# A helical minibinder on a heavy metal-associated domain

The starting design is a 94-residue minibinder that lays its second and third helices against the target, a heavy metal-associated domain protein from Eubacteriales. All structures and outcomes here are computed, and no experiment backs them.

Target sequence: MEKTMKIEGMMCGHCEATVKKTLEAIDGVSAAKVSHEEDKAIVMLSKEVSDKTLKNAVEEKDYKVLEIQ

Starting design: LINYLIKLYKIIKYLLKKAKKENIIKYKKKTKKYIRIFKKGFILLKKAIAAAEKAGQKAAAAKLKAEKKIASAMAQDFHAELDEVEELEAKLNN

A model of the two together, with the target as the first chain:
């Protein structure tokens, strides 16, 4: 099960690493593939994780989540 | 826009140096405010690239893309240094 997050404010590979680490720390997230060039993260889930949980974690790191699909 | 981002980068680097030498909490807070301003400028730069591409302005788009690459390198640098500041803060709070 995958969710795609559109994330504004990533500028470099360090930003990608921060978002990836943040998402992968969430219980139920098995992996995240993050791209600052595409302004997105692909989140692979092992169980149900709410959009709100994903959004709050990323926005705590000063990035803006524009949408989750 | 790149000259503005370079100015912000210099301010961010100065504040990070002060955070390490003087007052981590005060200067880290200021640094984060300037990083948010830099981020807004970076987003505007990305929008300018998209606008130039939509208008068929290949030379302008290429120049802006080169400037974005410079700005990304600046962001990589100051984020790495902010990590150092945050590690130092964590050790002092133990």
């Amino acid at each position: 099960m995958e969710k795609t997050m559109k994330i504004e404010g990533m500028m470099c590979g360090h930003c990608e690493a921060t978002v990836k680490k943040t998402l992968e720390a969430i219980d139920g997230v098995s992996a995240a593939k993050v791209s600052h060039e595409e302004d997105k993260a692909i989140v692979m889930l092992s169980k149900e994780v709410s959009d709100k949980t994903l959004k709050n974690a990323v926005e705590e790191k000063d990035y803006k989540v524009l949408e989750i699909q | 826009l790149i000259n503005y981002l370079i100015k912000l980068y210099k301010i961010i680097k100065y504040l990070l140096k002060k955070a390490k030498k003087e007052n981590i909490i005060k200067y880290k807070k200021k640094t984060k405010k300037y990083i948010r301003i830099f981020k807004k400028g970076f987003i505007l730069l990305k929008k300018a690239i998209a606008a130039a591409e939509k208008a068929g302005q290949k030379a302008a788009a290429a120049k802006l893309k080169a400037e974005k690459k410079i700005a990304s390198a600046m962001a990589q640098d100051f984020h790495a240094e902010l990590d150092e500041v945050e590690e130092l803060e964590a050790k002092l709070n133990n």

Binder residues F38, K39, F42, A75 and F78 gather around M11, in a loop of the target. On helix 2, R36 and K46 form salt bridges with target D62 and D39, and I43 rests on target E8 and G9. On helix 3, S72 hydrogen-bonds to the backbone of target M11, while Q76, H79 and D83 meet target H14.

Each round applies substitutions to the working design, the best so far, and is judged against it.

## The flanks of the site

Round 1 combines R36K, F78L and D83P, and the modelled interface deteriorates sharply. Binder K36 fails to keep arginine's salt bridge with target D62, L78 no longer reaches target M11, and P83 gives up the hydrogen bond to target H14. Proline may also disturb helix 3. Any of these changes could be responsible.

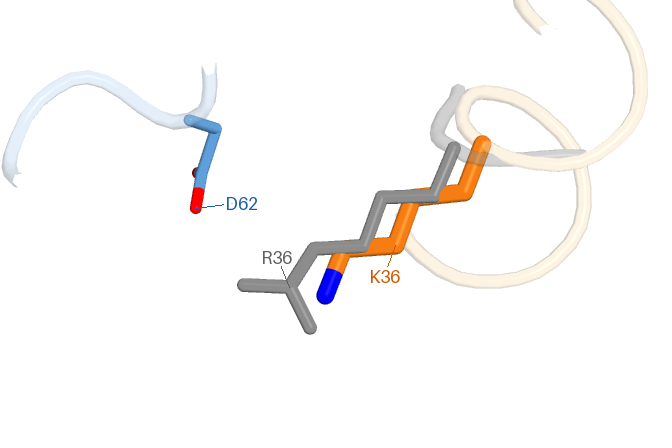
R36K beside target D62, with the old side chain gray, the new one orange and target residues blue. The close-ups each come from a single predicted structure, whose polar contacts are dashed; only those that persist from model to model count as bonds in the text.

In round 2, R36Y, S72A and D83W together score far below the working design. Tyrosine cannot form the salt bridge with target D62, alanine has no hydroxyl for the backbone of target M11, and tryptophan only grazes target H14. Binder K46 also loses its bond to the backbone of target H36. The loss of polar pairings is a likely cause, though no single substitution can be blamed.

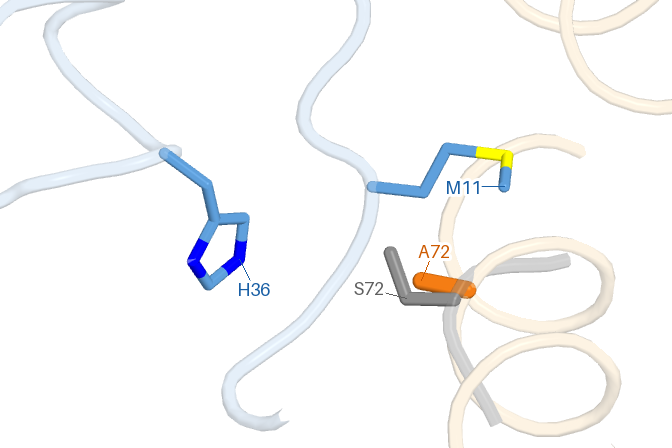
S72A with target M11 and H36.

## Helix 2 along the target's loops

Round 3 makes K39Q, and the modelled interface improves. The binder's lysine lies against target G9, M11 and Y63 and hydrogen-bonds to the backbone of D62. Glutamine gives up Y63, keeps the rest and adds a bond to the backbone of G9. Its neutral amide can both donate and accept hydrogen bonds, which probably suits a slot lined by backbone groups. Q39 joins the working design.

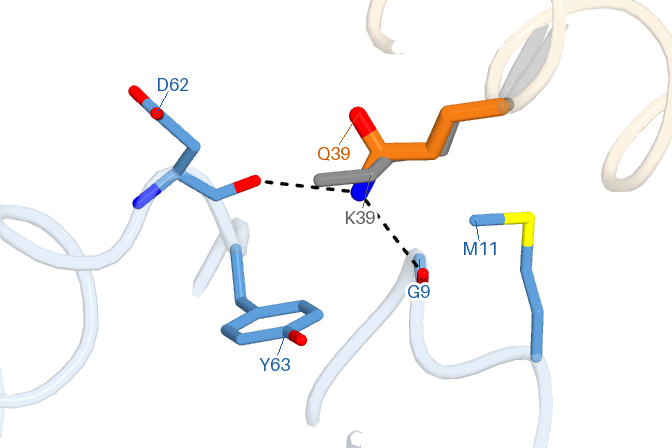
K39Q among target G9, M11, D62 and Y63.

K46Y, in round 4, scores far lower. Binder K46 pairs with target D39 and bonds to the backbone of target H36, whereas tyrosine merely leans on D39. A salt bridge between binder K68 and target E37 disappears too. This acidic patch seems to need a positive charge that a ring cannot supply.

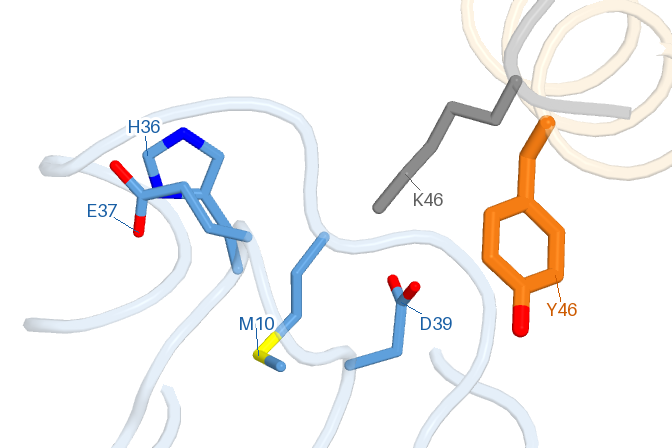
K46Y near target M10, H36, E37 and D39.

With F38N, F42L and A80S in round 5, the modelled interface deteriorates badly. Binder L42 still sits against target M11, but N38 hardly meets it, and S80 loses alanine's faint touch on target H14. Aromatic rings make good partners for methionine, so thinner cover over M11 is a plausible but unisolated cause.

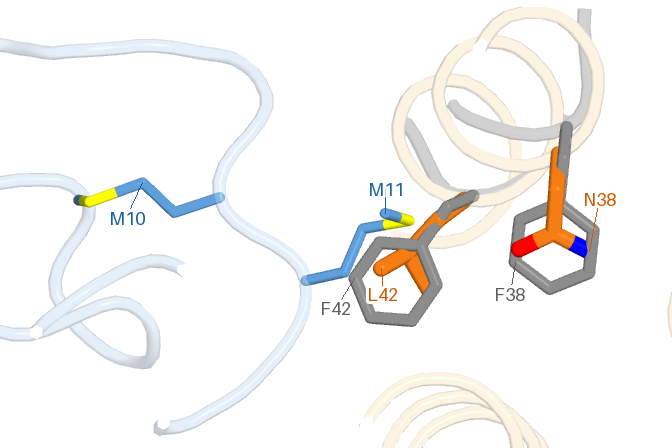
F42L and F38N beside target M10 and M11.

Round 6 tries Q39F, which falls far below the working design. The ring contacts target E8, G9 and M11 but cannot make glutamine's backbone hydrogen bonds. Binder I43 also leaves target E8 and G9, and K46 loses its bond to target H36. The extra bulk appears to displace neighbours while leaving polar groups without a partner.

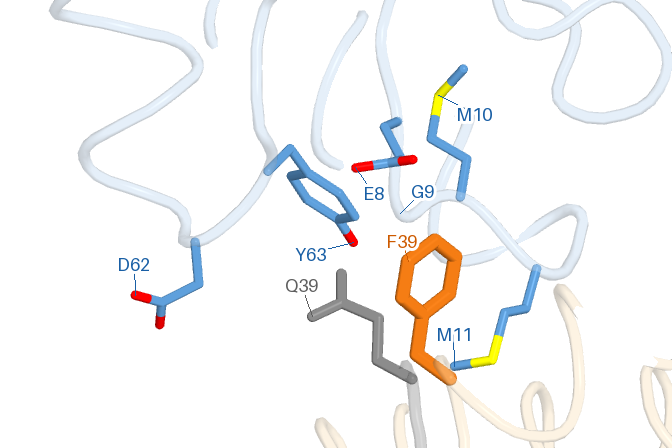
Q39F with target E8, G9, M10, M11, D62 and Y63.

## Around target M11 and C12

Round 7 introduces A75L and scores far below the working design. The methyl group of binder A75 fits against target M11 and C12. With leucine, the complex has no reliably predicted arrangement, so new contacts cannot be described. The likeliest reading is that helix 3 lies too close here to admit a larger side chain.

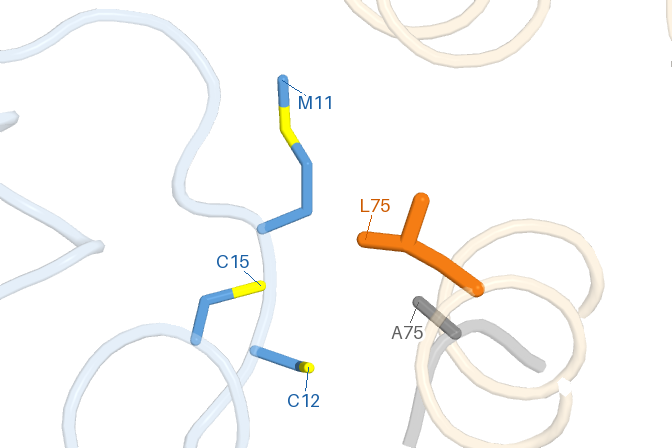
A75L next to target M11, C12 and C15.

The modelled interface deteriorates with Q76N in round 8. Like glutamine, the binder's asparagine touches target C12 and bonds to the backbone of target H14, so the contacts do not explain the decline. An amide held on a shorter arm may simply reach with poorer geometry.

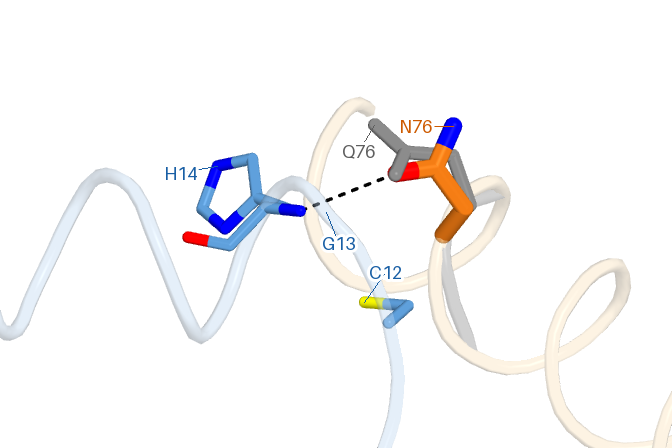
Q76N with target C12, G13 and H14.

Round 9, F38M, also scores lower. Methionine only brushes target M11, where phenylalanine rests firmly, and binder Q39 loses its packing against target G9. Since asparagine also makes little contact from this position, the broad ring seems to matter more than hydrophobicity alone.

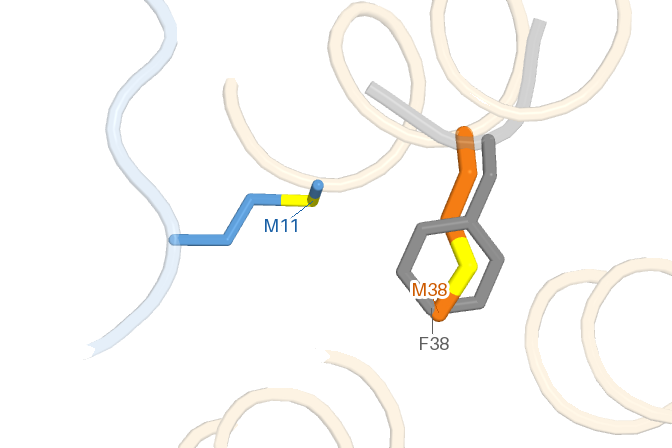
F38M beside target M11.

In round 10, A75F brings a steep deterioration. As with leucine, alanine's fit against target M11 and C12 gives way to a complex that cannot be placed with confidence. That aliphatic and aromatic replacements fare alike suggests that size is the obstacle.

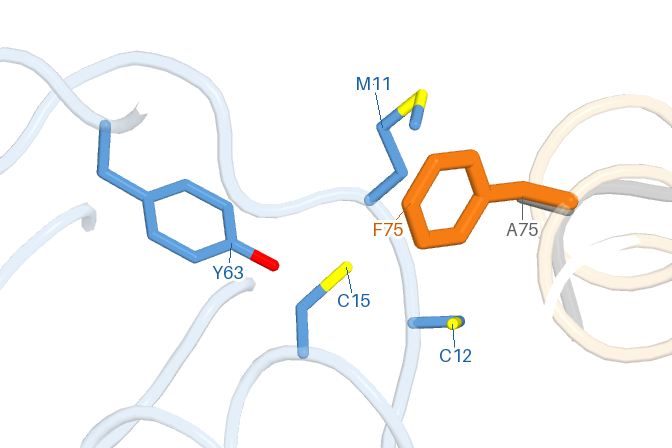
A75F laid onto the earlier design's pose, with target M11, C12, C15 and Y63.

## The periphery and the backbone hydrogen bonds

Round 11 brings together I11K, I43V and A80E, and scores above the working design. Binder position 11, on helix 1, has no lasting target contact before or after. V43 keeps target E8 but lets go of G9, and E80 skims target H14 just as alanine does. These contacts do not account for the gain, which belongs to the group as a whole. All three substitutions are carried forward.

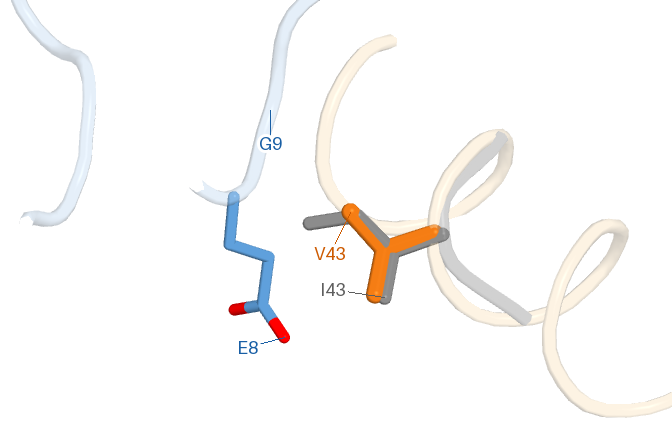
I43V beside target E8 and G9.

K68R, in round 12, leaves the modelled interface about level. The binder's lysine forms a salt bridge with target E37, while arginine finds no consistent partner. That bridge apparently contributes little, and the working design keeps K68.

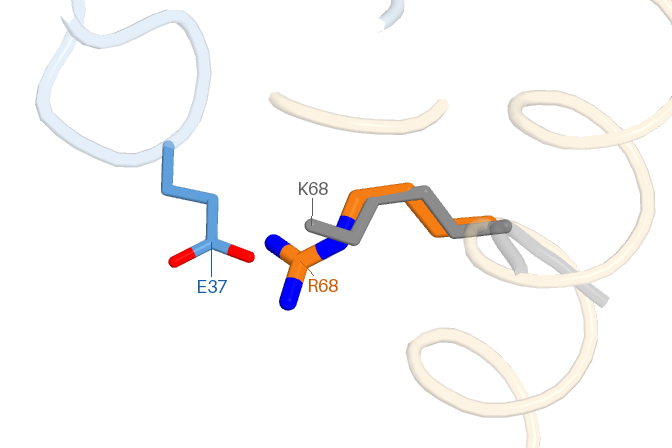
K68R near target E37.

Round 13 combines Q39M, K68R and E80V, and the modelled interface deteriorates. Binder M39 lies against target G9, M11 and Y63 but lacks glutamine's backbone bonds. R68 again misses target E37, and V80 remains marginal to target H14. Because K68R alone makes little difference, the missing amide is the leading suspect, though it is not isolated.

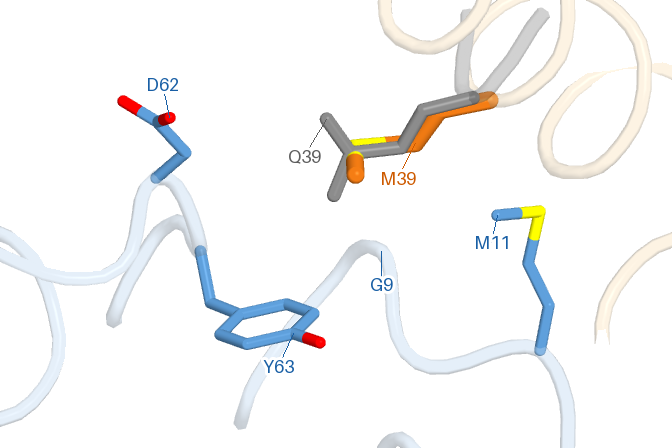
Q39M among target G9, M11, D62 and Y63.

Q39A, F78M and E80L, in round 14, score far below the working design. Binder A39 retains only a contact with target M11, and M78 loses what has become a light touch on that residue. L80 now rests on target H14. That added packing presumably cannot offset the losses, most conspicuously the backbone bonds to target G9 and D62.

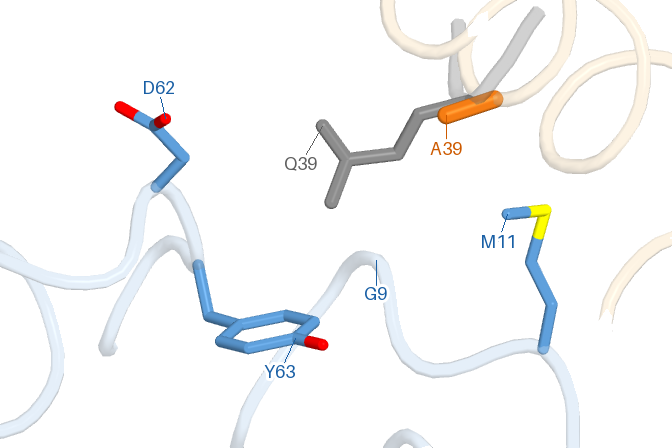
Q39A with target G9, M11, D62 and Y63.

Round 15 tests S72H, and the modelled interface deteriorates severely. Histidine contacts target C12 and H36 but forfeits serine's bond to the backbone of target M11. Binder A75 parts from target C12, Q76 loses its backbone bond to target H14, and K68 leaves target E37. Although E80 gains contact with H14, the larger ring seems to unseat helix 3.

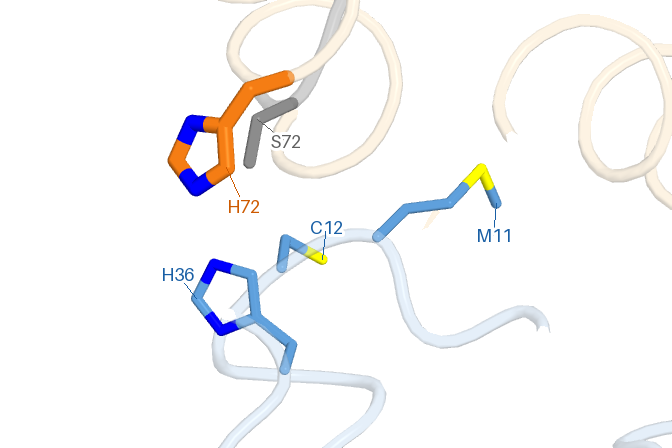
S72H with target M11, C12 and H36.

## Near target Y63, E37 and H14

Round 16 makes I35R, which scores above the working design. The binder's isoleucine has no regular contact with the target, whereas arginine reaches across to hydrogen-bond with target Y63. Its long, polar side chain probably helps by extending the interface without disturbing it, and the nearby acidic target D62 may welcome the charge. R35 is kept.

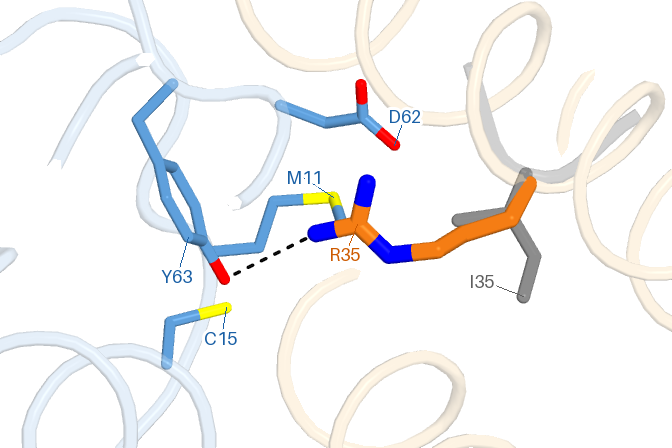
I35R with target M11, C15, D62 and Y63.

In round 17, K11I, Q39M and K40R lower the score. Binder positions 11 and 40 stay clear of the target, and M39 again trades backbone hydrogen bonds for contact with target Y63. Binder R35 picks up a salt bridge with target D62, to no net benefit. The result echoes round 13, although undoing I11K may also contribute.

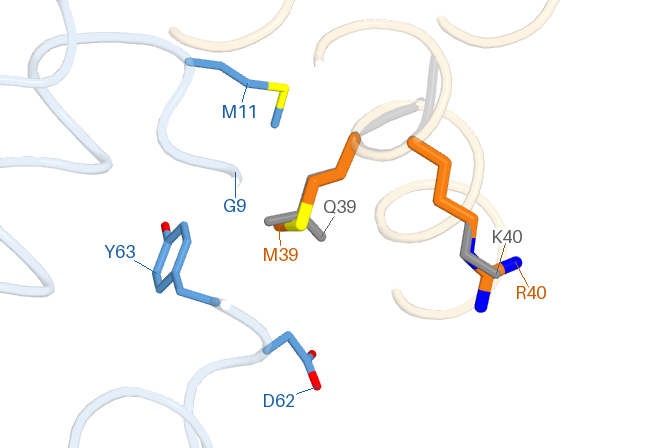
Q39M and K40R, with target G9, M11, D62 and Y63.

S72D, in round 18, makes the modelled interface much worse. Aspartate touches target C12 and hydrogen-bonds to target H36, but it loses the backbone bond to target M11 and brings a negative charge close to target E37. Repulsion may add to the damage, yet the feature shared by alanine, histidine and aspartate here is the loss of serine's bond.

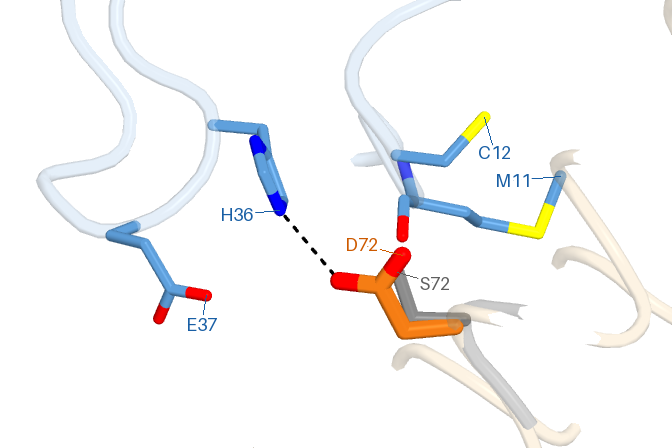
S72D among target M11, C12, H36 and E37.

Round 19 tries E80L alone, and the score is essentially unchanged. The binder's leucine, like its glutamate, has only glancing contact with target H14. The position appears tolerant, which makes E80L an unlikely cause of the drop in round 14. E80 stays.

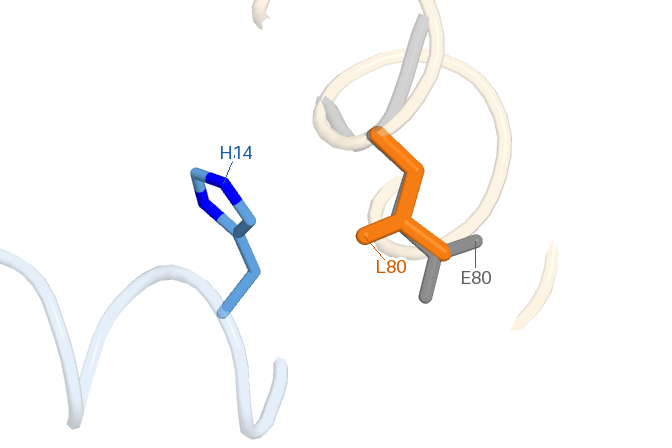
E80L beside target H14.

## The interface as a whole

The best design is the one from round 16, carrying I11K, I35R, K39Q, I43V and A80E. It scores far above the starting design, and its interface is predicted with confidence.

Final design: LINYLIKLYKKIKYLLKKAKKENIIKYKKKTKKYRRIFQKGFVLLKKAIAAAEKAGQKAAAAKLKAEKKIASAMAQDFHEELDEVEELEAKLNN

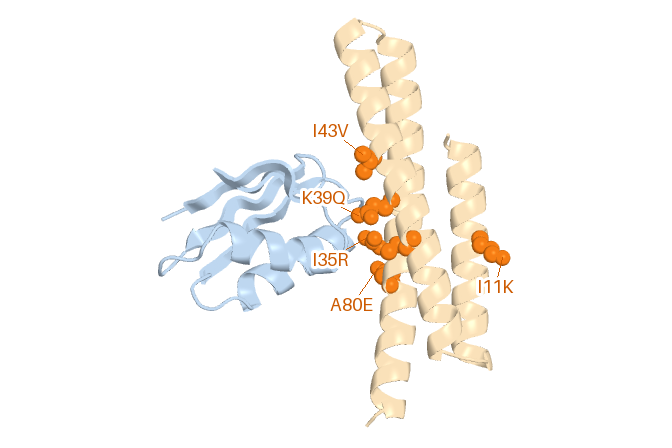
The whole final complex, with the target pale blue, the binder pale orange and the side chains that differ from the start as orange spheres.

The predictions favor a binder that encloses target M11 and hydrogen-bonds to the backbone around it. Binder F38 and F42 provide the aromatic cover, with direct evidence for the ring at 38, and position 75 needs to stay as small as alanine. Glutamine at 39 serves the backbone of target G9 and D62, serine at 72 that of M11, and glutamine at 76 that of G13 and H14.

At the rim, the predictions favor long, positively charged side chains: binder K46 for target D39, and R35 for target Y63. Binder R36 pairs with target D62, and H79 and D83 meet target H14, though none of these is tested alone. Binder positions 68 and 80 allow some latitude.

The changes to avoid are bulk at binder positions 72 and 75, an acid at 72, a shorter amide at 76, and a ring in place of K46 or Q39. On this target, added packing is not predicted to repay a lost backbone hydrogen bond.